The target is ureidoglycolate hydrolase.

Target sequence: METKREEPRVVTLRPVEATPESFAPFGQVIAASPDGDQFGPHDAQLDLNRGIPRFYIMRLESRPLRFSTITHHASVTQCLGSIGGQDWYLGVAKPSVVDEHGGQDGGRAPVQSPAGHYYLPPDPSEVRVFRVPGAKFLKLHAGTWHAGPLFKADTLDFYNLELSDTNDVDRTTYYFKKQDGVTFVIEE

Starting binder: SEQEEAENAELEALLAQLKAKNPDGIPDIVDYDIAFLDRFAALFRKRYGVSGDVQEEEVLEEAIKV

Co-folded model of the target and the binder:
């Protein structure tokens, strides 16, 4: 199997609907609950303690259903939800942050991130794509790899919860095209 | 600030290199090391107000147009 010198190999992924059960390895799916419910495990279980929370609306334009990089934030439980009821898509891989000497079962070695923590590189075969119902939002576990939001509309606004400096000091990106010769396409 | 001026000067130099290497085409992230990709994208996002959710490959594609 030779992929050097050629165009990247295209891996086609079909989305799975994000539900509390299907998304559990990556985070939580949060749906509306009756007004008056008390705080409980069905609410987003947040860890925002490492900095100043930033909760804002981000306007995204032209995010076609494909990706070749995937990113994690080790120090925040980021939340994302679309505004206006439109479904959207997210590529994900399970958190892989480890201690410097951890996680070497199966032959993957820890890599040190630009932020100083260690992680196991995500394997292309571990990548999943979820379709997120517009009426729900996602909370990501710290360290969950994600690509997106991606969507079919020309423009889509999102609630985004992270820290004020997440993209300055806590962004770790894996480059599938460079590292594995792979790019991903989402096909319904 | 002095830090912002230094970062802008760094970005300008990296952008000039990117354009010089790609006079007729779109940059390919495969041709750049990861340290460059990470640093360039961070500087470009900050300077031009680009979302952290724009993938690094797309950052390069937008940067060549500036």
């Amino acid at each position: 199997m030779e992929t050097k010198r050629e165009e990247p190999r295209v891996v086609t992924l079909r989305p799975v609907e994000a539900t509390p059960e299907s998304f559990a390895p990556f985070g939580q799916v949060i749906a509306a609950s009756p007004d008056g419910d008390q705080f409980g495990p069905h609410d987003a279980q947040l860890d925002l303690n490492r900095g100043i929370p930033r909760f804002y609306i981000m306007r995204l334009e032209s995010r076609p259903l494909r990706f070749s990089t995937i990113t994690h934030h080790a120090s925040v439980t980021q939340c994302l939800g679309s505004i206006g009821g439109q479904d959207w898509y997210l590529g994900v891989a399970k958190p892989s942050v480890v201690d410097e000497h951890g996680g070497q079962d199966g032959g993957r070695a820890p890599v040190q991130s630009p932020a100083g923590h260690y992680y196991l590189p995500p394997d292309p075969s571990e990548v999943r794509v979820f379709r997120v119902p517009g009426a729900k939002f996602l909370k990501l576990h710290a360290g969950t790899w994600h690509a997106g939001p991606l969507f079919k509309a020309d423009t889509l606004d999102f609630y985004n919860l992270e820290l004020s400096d997440t993209n300055d000091v806590d962004r770790t990106t894996y480059y599938f095209k460079k590292q594995d010769g792979v790019t991903f396409v989402i096909e319904e | 600030s002095e830090q912002e001026e230094a970062e802008n000067a760094e970005l300008e130099a990296l952008l000039a290199q990117l354009k010089a290497k790609n006079p007729d085409g779109i940059p390919d992230i495969v041709d750049y090391d990861i340290a460059f990709l990470d640093r360039f994208a961070a500087l470009f996002r900050k300077r031009y107000g680009v979302s952290g959710d724009v993938q690094e490959e797309e950052v390069l594609e937008e940067a060549i147009k500036v």

All structures and binding effects described here are computed, and only experiments could confirm them.

Trial 1 makes A42R+V54K, which is predicted to be advantageous. In the binder's second helix, A42 has no lasting contact, whereas the long, positive arginine forms a salt bridge with target D168 and a hydrogen bond to its backbone. Binder K46 also gains a salt bridge to that aspartate. Loop residue V54 only grazes the target, and lysine there puts a like charge near target R63. A42R is thus the likelier contributor, though it is not tested alone. Both mutations enter the working design.

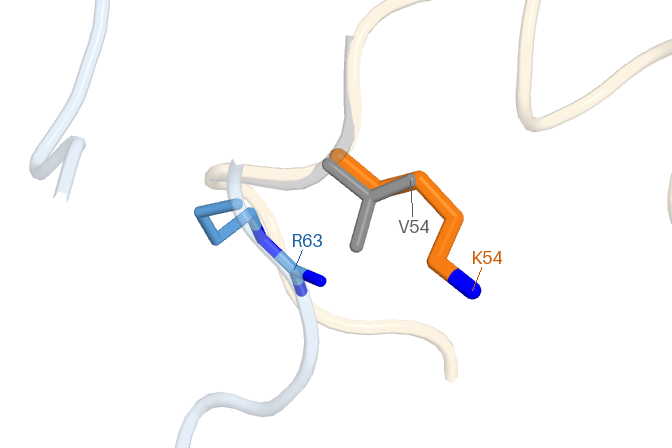
V54K beside target R63, with the old side chain in gray, the new one in orange and the target in blue. Each close-up shows one of several predicted models, with close polar atoms joined by dashes; the text counts only contacts that most of the models share.

In trial 2, R42A+R45E is predicted to be damaging. Binder R45 lies against target R171 despite their like charges, and glutamate turns this into a salt bridge. However, binder positions 42 and 46 lose their salt bridges to target D168, and binder E56 loses its own to target R171. One new charge pair apparently cannot make up for these losses, and the working design stands.

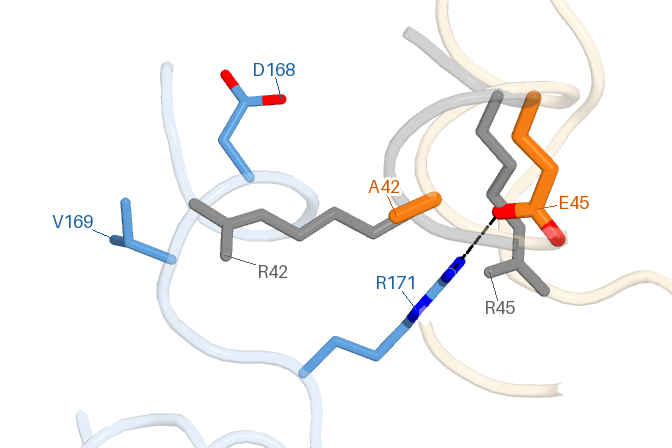
R45E and R42A with target D168, V169 and R171.

Trial 3, R42W+E56D+E57F, is predicted to be severely damaging. In the working design, R42 holds target D168, E56 contacts target R171, T173 and Y175, and E57 bonds to target S68 and K177. The mutant cannot be placed reliably on the target, so its contacts are unknown. Disturbing so many polar interactions together is a plausible cause, and the mutations are dropped.

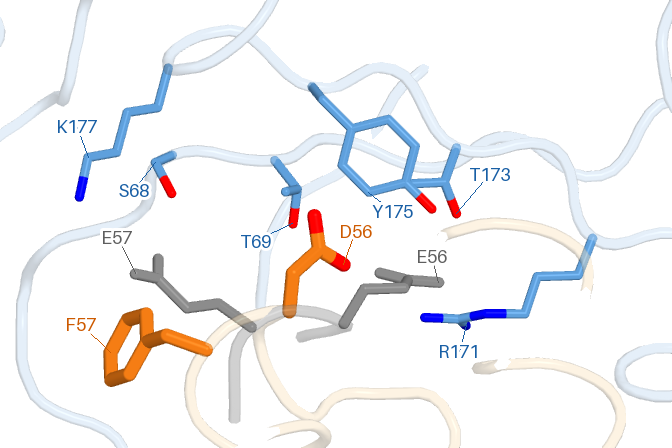
E56D and E57F with target S68, T69, R171, T173, Y175 and K177.

Trial 4 introduces D28S+I29P+Q55V, a combination predicted to be highly damaging. All are binder loop positions: D28 pairs with target R5, I29 rests on target K177, and Q55 lies against target F67 while hydrogen bonding to the neighboring backbone. No trustworthy bound model emerges. Serine lacks the charge, proline restricts the backbone and valine has no side-chain amide, so any of them could be responsible. None is kept.

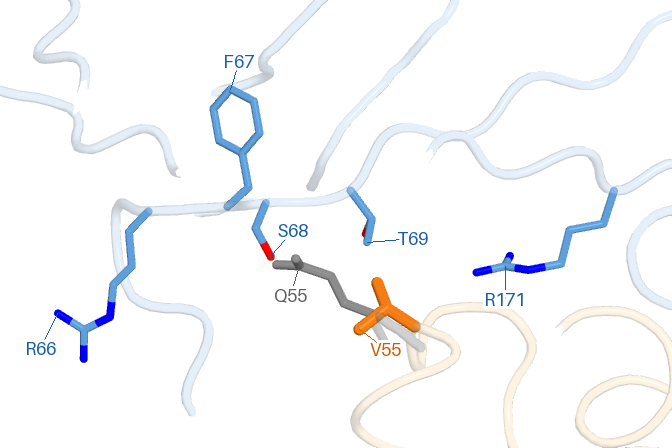
Q55V among target R66, F67, S68 and T69.

For trial 5, I34N+R42L+D53L, the prediction is strongly damaging. Binder I34 nestles against target Y175, K178 and Q179; asparagine retains packing only with the tyrosine, though it hydrogen bonds to the lysine. L42 touches target D168 but cannot pair with its charge. L53 extends its nonpolar contacts from target L60 and P149 to M58, giving up the salt bridge to target R63. The lost interactions may outweigh the new ones, and the working design is unchanged.

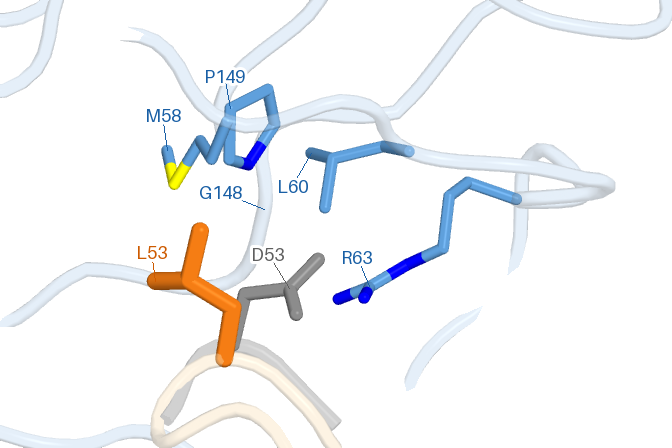
D53L with target M58, L60, R63 and P149.

Y32L+R45A, in trial 6, is predicted to be very damaging. Binder position 32 bonds to target K178 through its backbone, and leucine preserves that bond. Alanine at 45 removes the like charge near target R171 but also the packing against it, and binder R42 loses its salt bridge to target D168. R45 may therefore be more useful than its charge suggests, although an effect of Y32L on the binder's own shape cannot be excluded. Both are discarded.

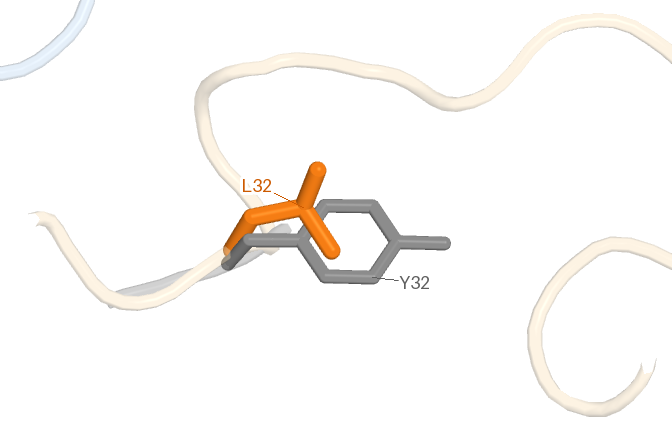
Y32L, with no target residue near enough to be drawn.

Trial 7 tests V30Q+S51W+D53M and is predicted to be damaging. Q30 keeps the backbone bond to target K178 and reaches target R5, while W51 settles against target N167 and D168. M53 spreads over target M58, L60, G148 and P149 but, like leucine earlier, forfeits the salt bridge to target R63. With so much packing gained, the contacts do not clearly explain the result. The set is not carried forward.

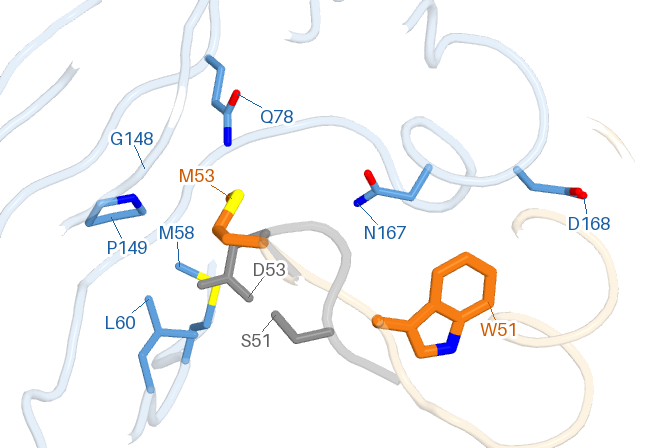
D53M and S51W with target M58, L60, P149, N167 and D168.

Trial 8 brings V30D+R45Q, predicted to be severely damaging. Aspartate at 30 retains the backbone bond to target K178 but loses valine's packing on target K177 and K178, without forming a salt bridge to either. Q45 merely brushes target R171, and binder E57 loses its hydrogen bond to target S68. Lysine and arginine have long hydrocarbon stems, and reduced packing against these may be the cost. The working design stays as it is.

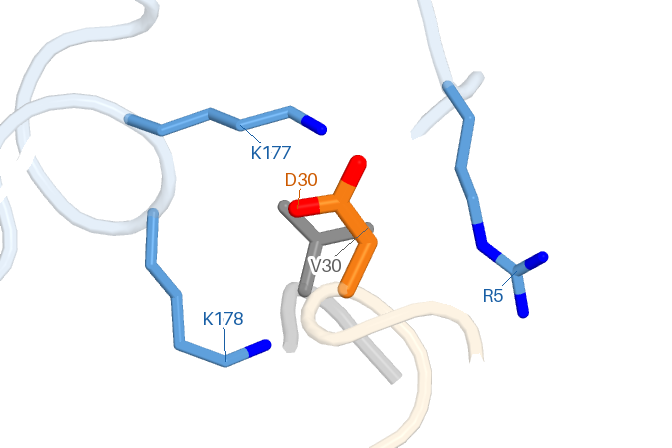
V30D near target R5, K177 and K178.

In trial 9, D38Y+G52Q is predicted to be highly damaging. Binder D38 hydrogen bonds to target Y175; the much larger tyrosine bonds instead to the backbone of target T173 and lies against target P114, T173 and Y175. Q52 keeps glycine's backbone bond to target R171 and adds contact with target N167. Elsewhere, binder E56 lets go of target T173 and binder K46 loses its salt bridge, suggesting that the added bulk displaces neighboring contacts. Neither mutation is retained.

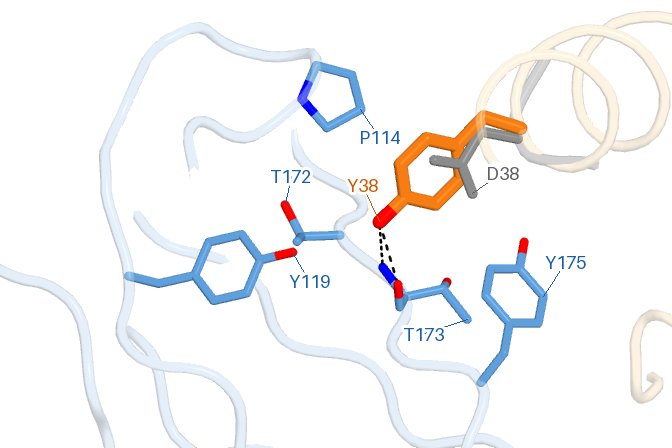
D38Y with target P114, T173 and Y175.

The pair in trial 10, D53E+E57M, is predicted to be damaging. Methionine at 57, in the binder's third helix, makes no persistent contact, losing the hydrogen bond to target S68 and the salt bridge to target K177. E53 trades the salt bridge with target R63 for a backbone hydrogen bond and reaches target Q78, but also approaches the negative target E162. Either change could account for the outcome, and the pair is set aside.

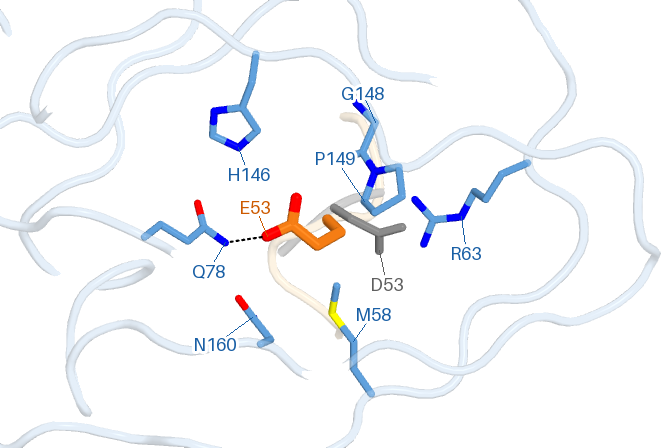
D53E with target M58, R63, Q78 and P149.

Trial 11 makes D38N+E56D, and the prediction is strongly damaging. N38 still hydrogen bonds to target Y175, though without a charge. The shorter D56 keeps the salt bridge to target R171 and contacts target Y175, but no longer reaches target T173. These modest changes do not readily explain so large an effect, a reminder that conservative substitutions need not be harmless. The working design keeps its residues.

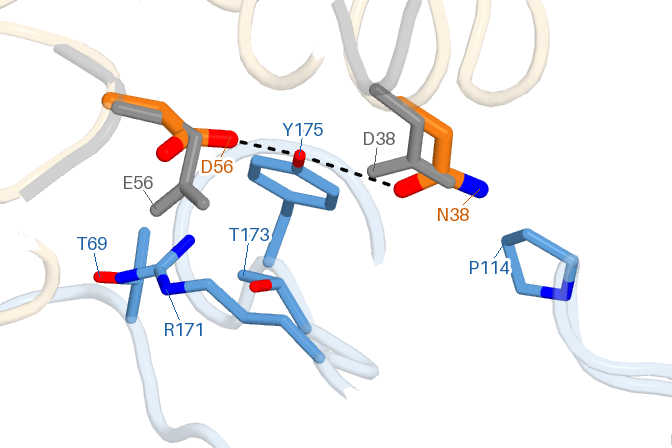
E56D and D38N with target P114, R171, T173 and Y175.

G52S+D53E+K54F, in trial 12, is predicted to be advantageous. Serine preserves the backbone bond to target R171. E53 lies across target M58, L60 and P149 with a backbone bond to target R63. F54 makes only glancing contact, but removes the positive charge beside target R63, which now forms a salt bridge with binder E58. Relief of that repulsion may contribute. Since D53E also appears in trial 10, suspicion there shifts toward E57M, although the glutamate sits differently in the two models. All three mutations join the working design.

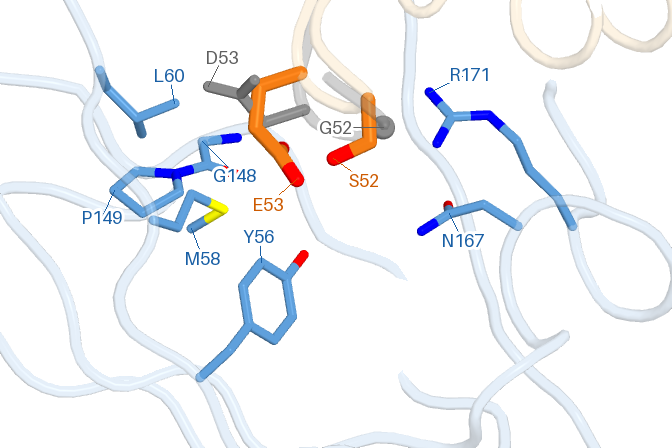
D53E and G52S with target M58, L60, P149, N167 and R171.

Trial 13 applies V30A+E56I, which is predicted to be advantageous. Isoleucine at 56 gives up the salt bridge to target R171 and the contacts with target T173, keeping only packing on target Y175. A nonpolar side chain may suit that aromatic ring, and costs less to remove from water than a carboxylate. Position 30 shifts from target K177 to target R5, while binder I29 takes over its backbone bond to target K178. Binder D38 gains packing on target Y175, and binder Q55 a hydrogen bond to target T69. Credit cannot be divided between the mutations, and both are carried forward.

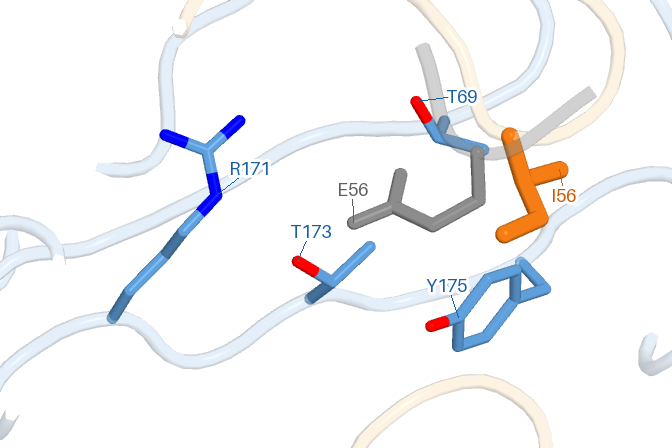
E56I with target T69, R171, T173 and Y175.

For trial 14, I29D+E58D is predicted to be severely damaging. D29 forms a salt bridge with target K177, but loses isoleucine's packing there and the backbone bond to target K178. D58, one carbon shorter than glutamate, no longer reaches target R63. As in trial 2, a new charge pair seems a poor exchange for established contacts. The working design remains that of trial 13.

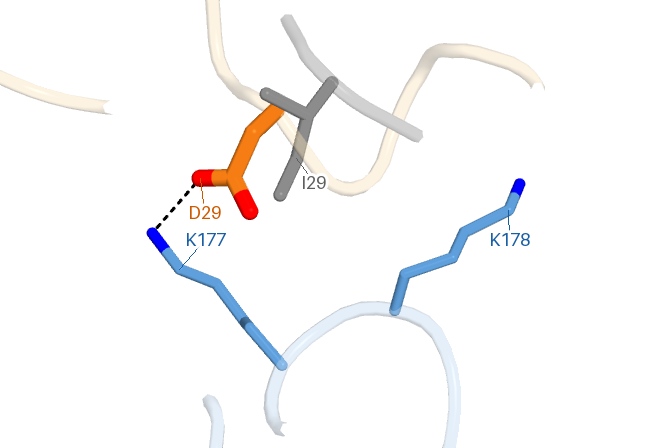
I29D beside target K177 and K178.

Trial 15 combines R42K+F54I+E62M and is predicted to be highly damaging. K42 still touches target D168 and bonds to its backbone, yet the salt bridge disappears, as do that of binder K46 and the packing of binder R45 on target R171. I54 rests on target R63, while position 62 has no stable contact before or after. Arginine's longer reach and broad guanidinium group may be what this site needs, though R42K is not isolated. The mutations are left out.

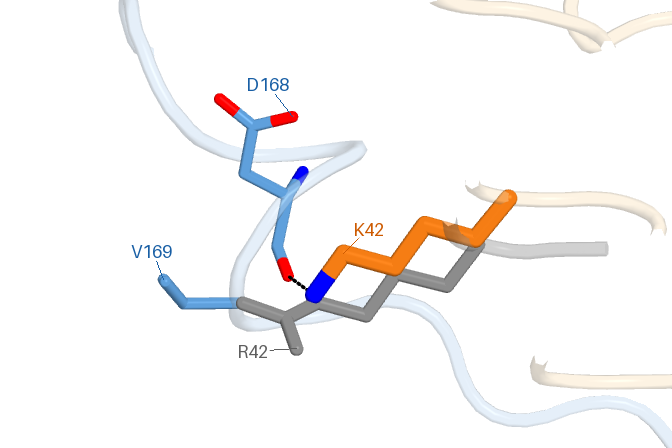
R42K with target D168 and V169.

The best design overall is the working design from trial 13. It carries V30A+A42R+G52S+D53E+V54F+E56I relative to the start, a set predicted to be strongly advantageous, and its interface is modelled with confidence.

Final binder: SEQEEAENAELEALLAQLKAKNPDGIPDIADYDIAFLDRFARLFRKRYGVSSEFQIEEVLEEAIKV

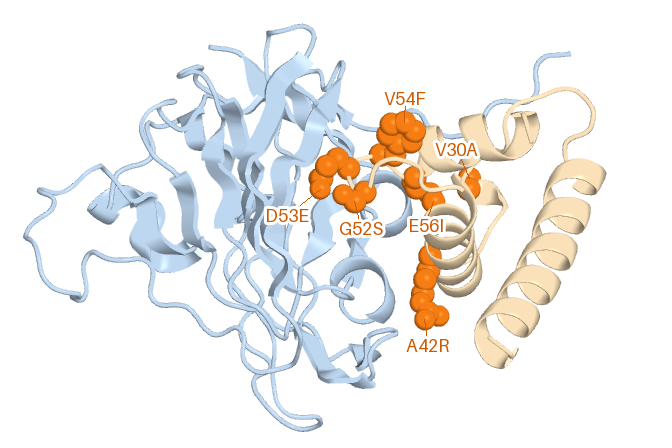
The final complex, with the target in pale blue, the binder in pale orange and side chains that differ from the start as orange spheres.

Because every trial changes several residues, the preferences at single positions are inferences. Around target Y175, K177 and K178, the predictions favor nonpolar side chains at binder positions 29, 34, 37 and 56, a hydrogen-bonding aspartate at 38, and backbone bonds from 29 and 32. At target D168 they favor arginine at binder 42, supported by lysine at 46, with binder R45 lying against target R171. Acidic binder residues meet the target's other positive groups: D28 and D31 at target R5, E57 at target K177 and E58 at target R63. In the binder loop before the third helix, the favored combination is a small residue at 52, glutamate at 53, an uncharged residue at 54 and a hydrogen-bonding glutamine at 55.

The predictions disfavor designs that replace binder R42 or R45, shorten positions 56 or 58 to aspartate, or put large side chains at 38, 51 or 52. They also argue against adding a salt bridge or extra nonpolar contact when it costs the packing and bonds already in place around target D168, Y175 and K178.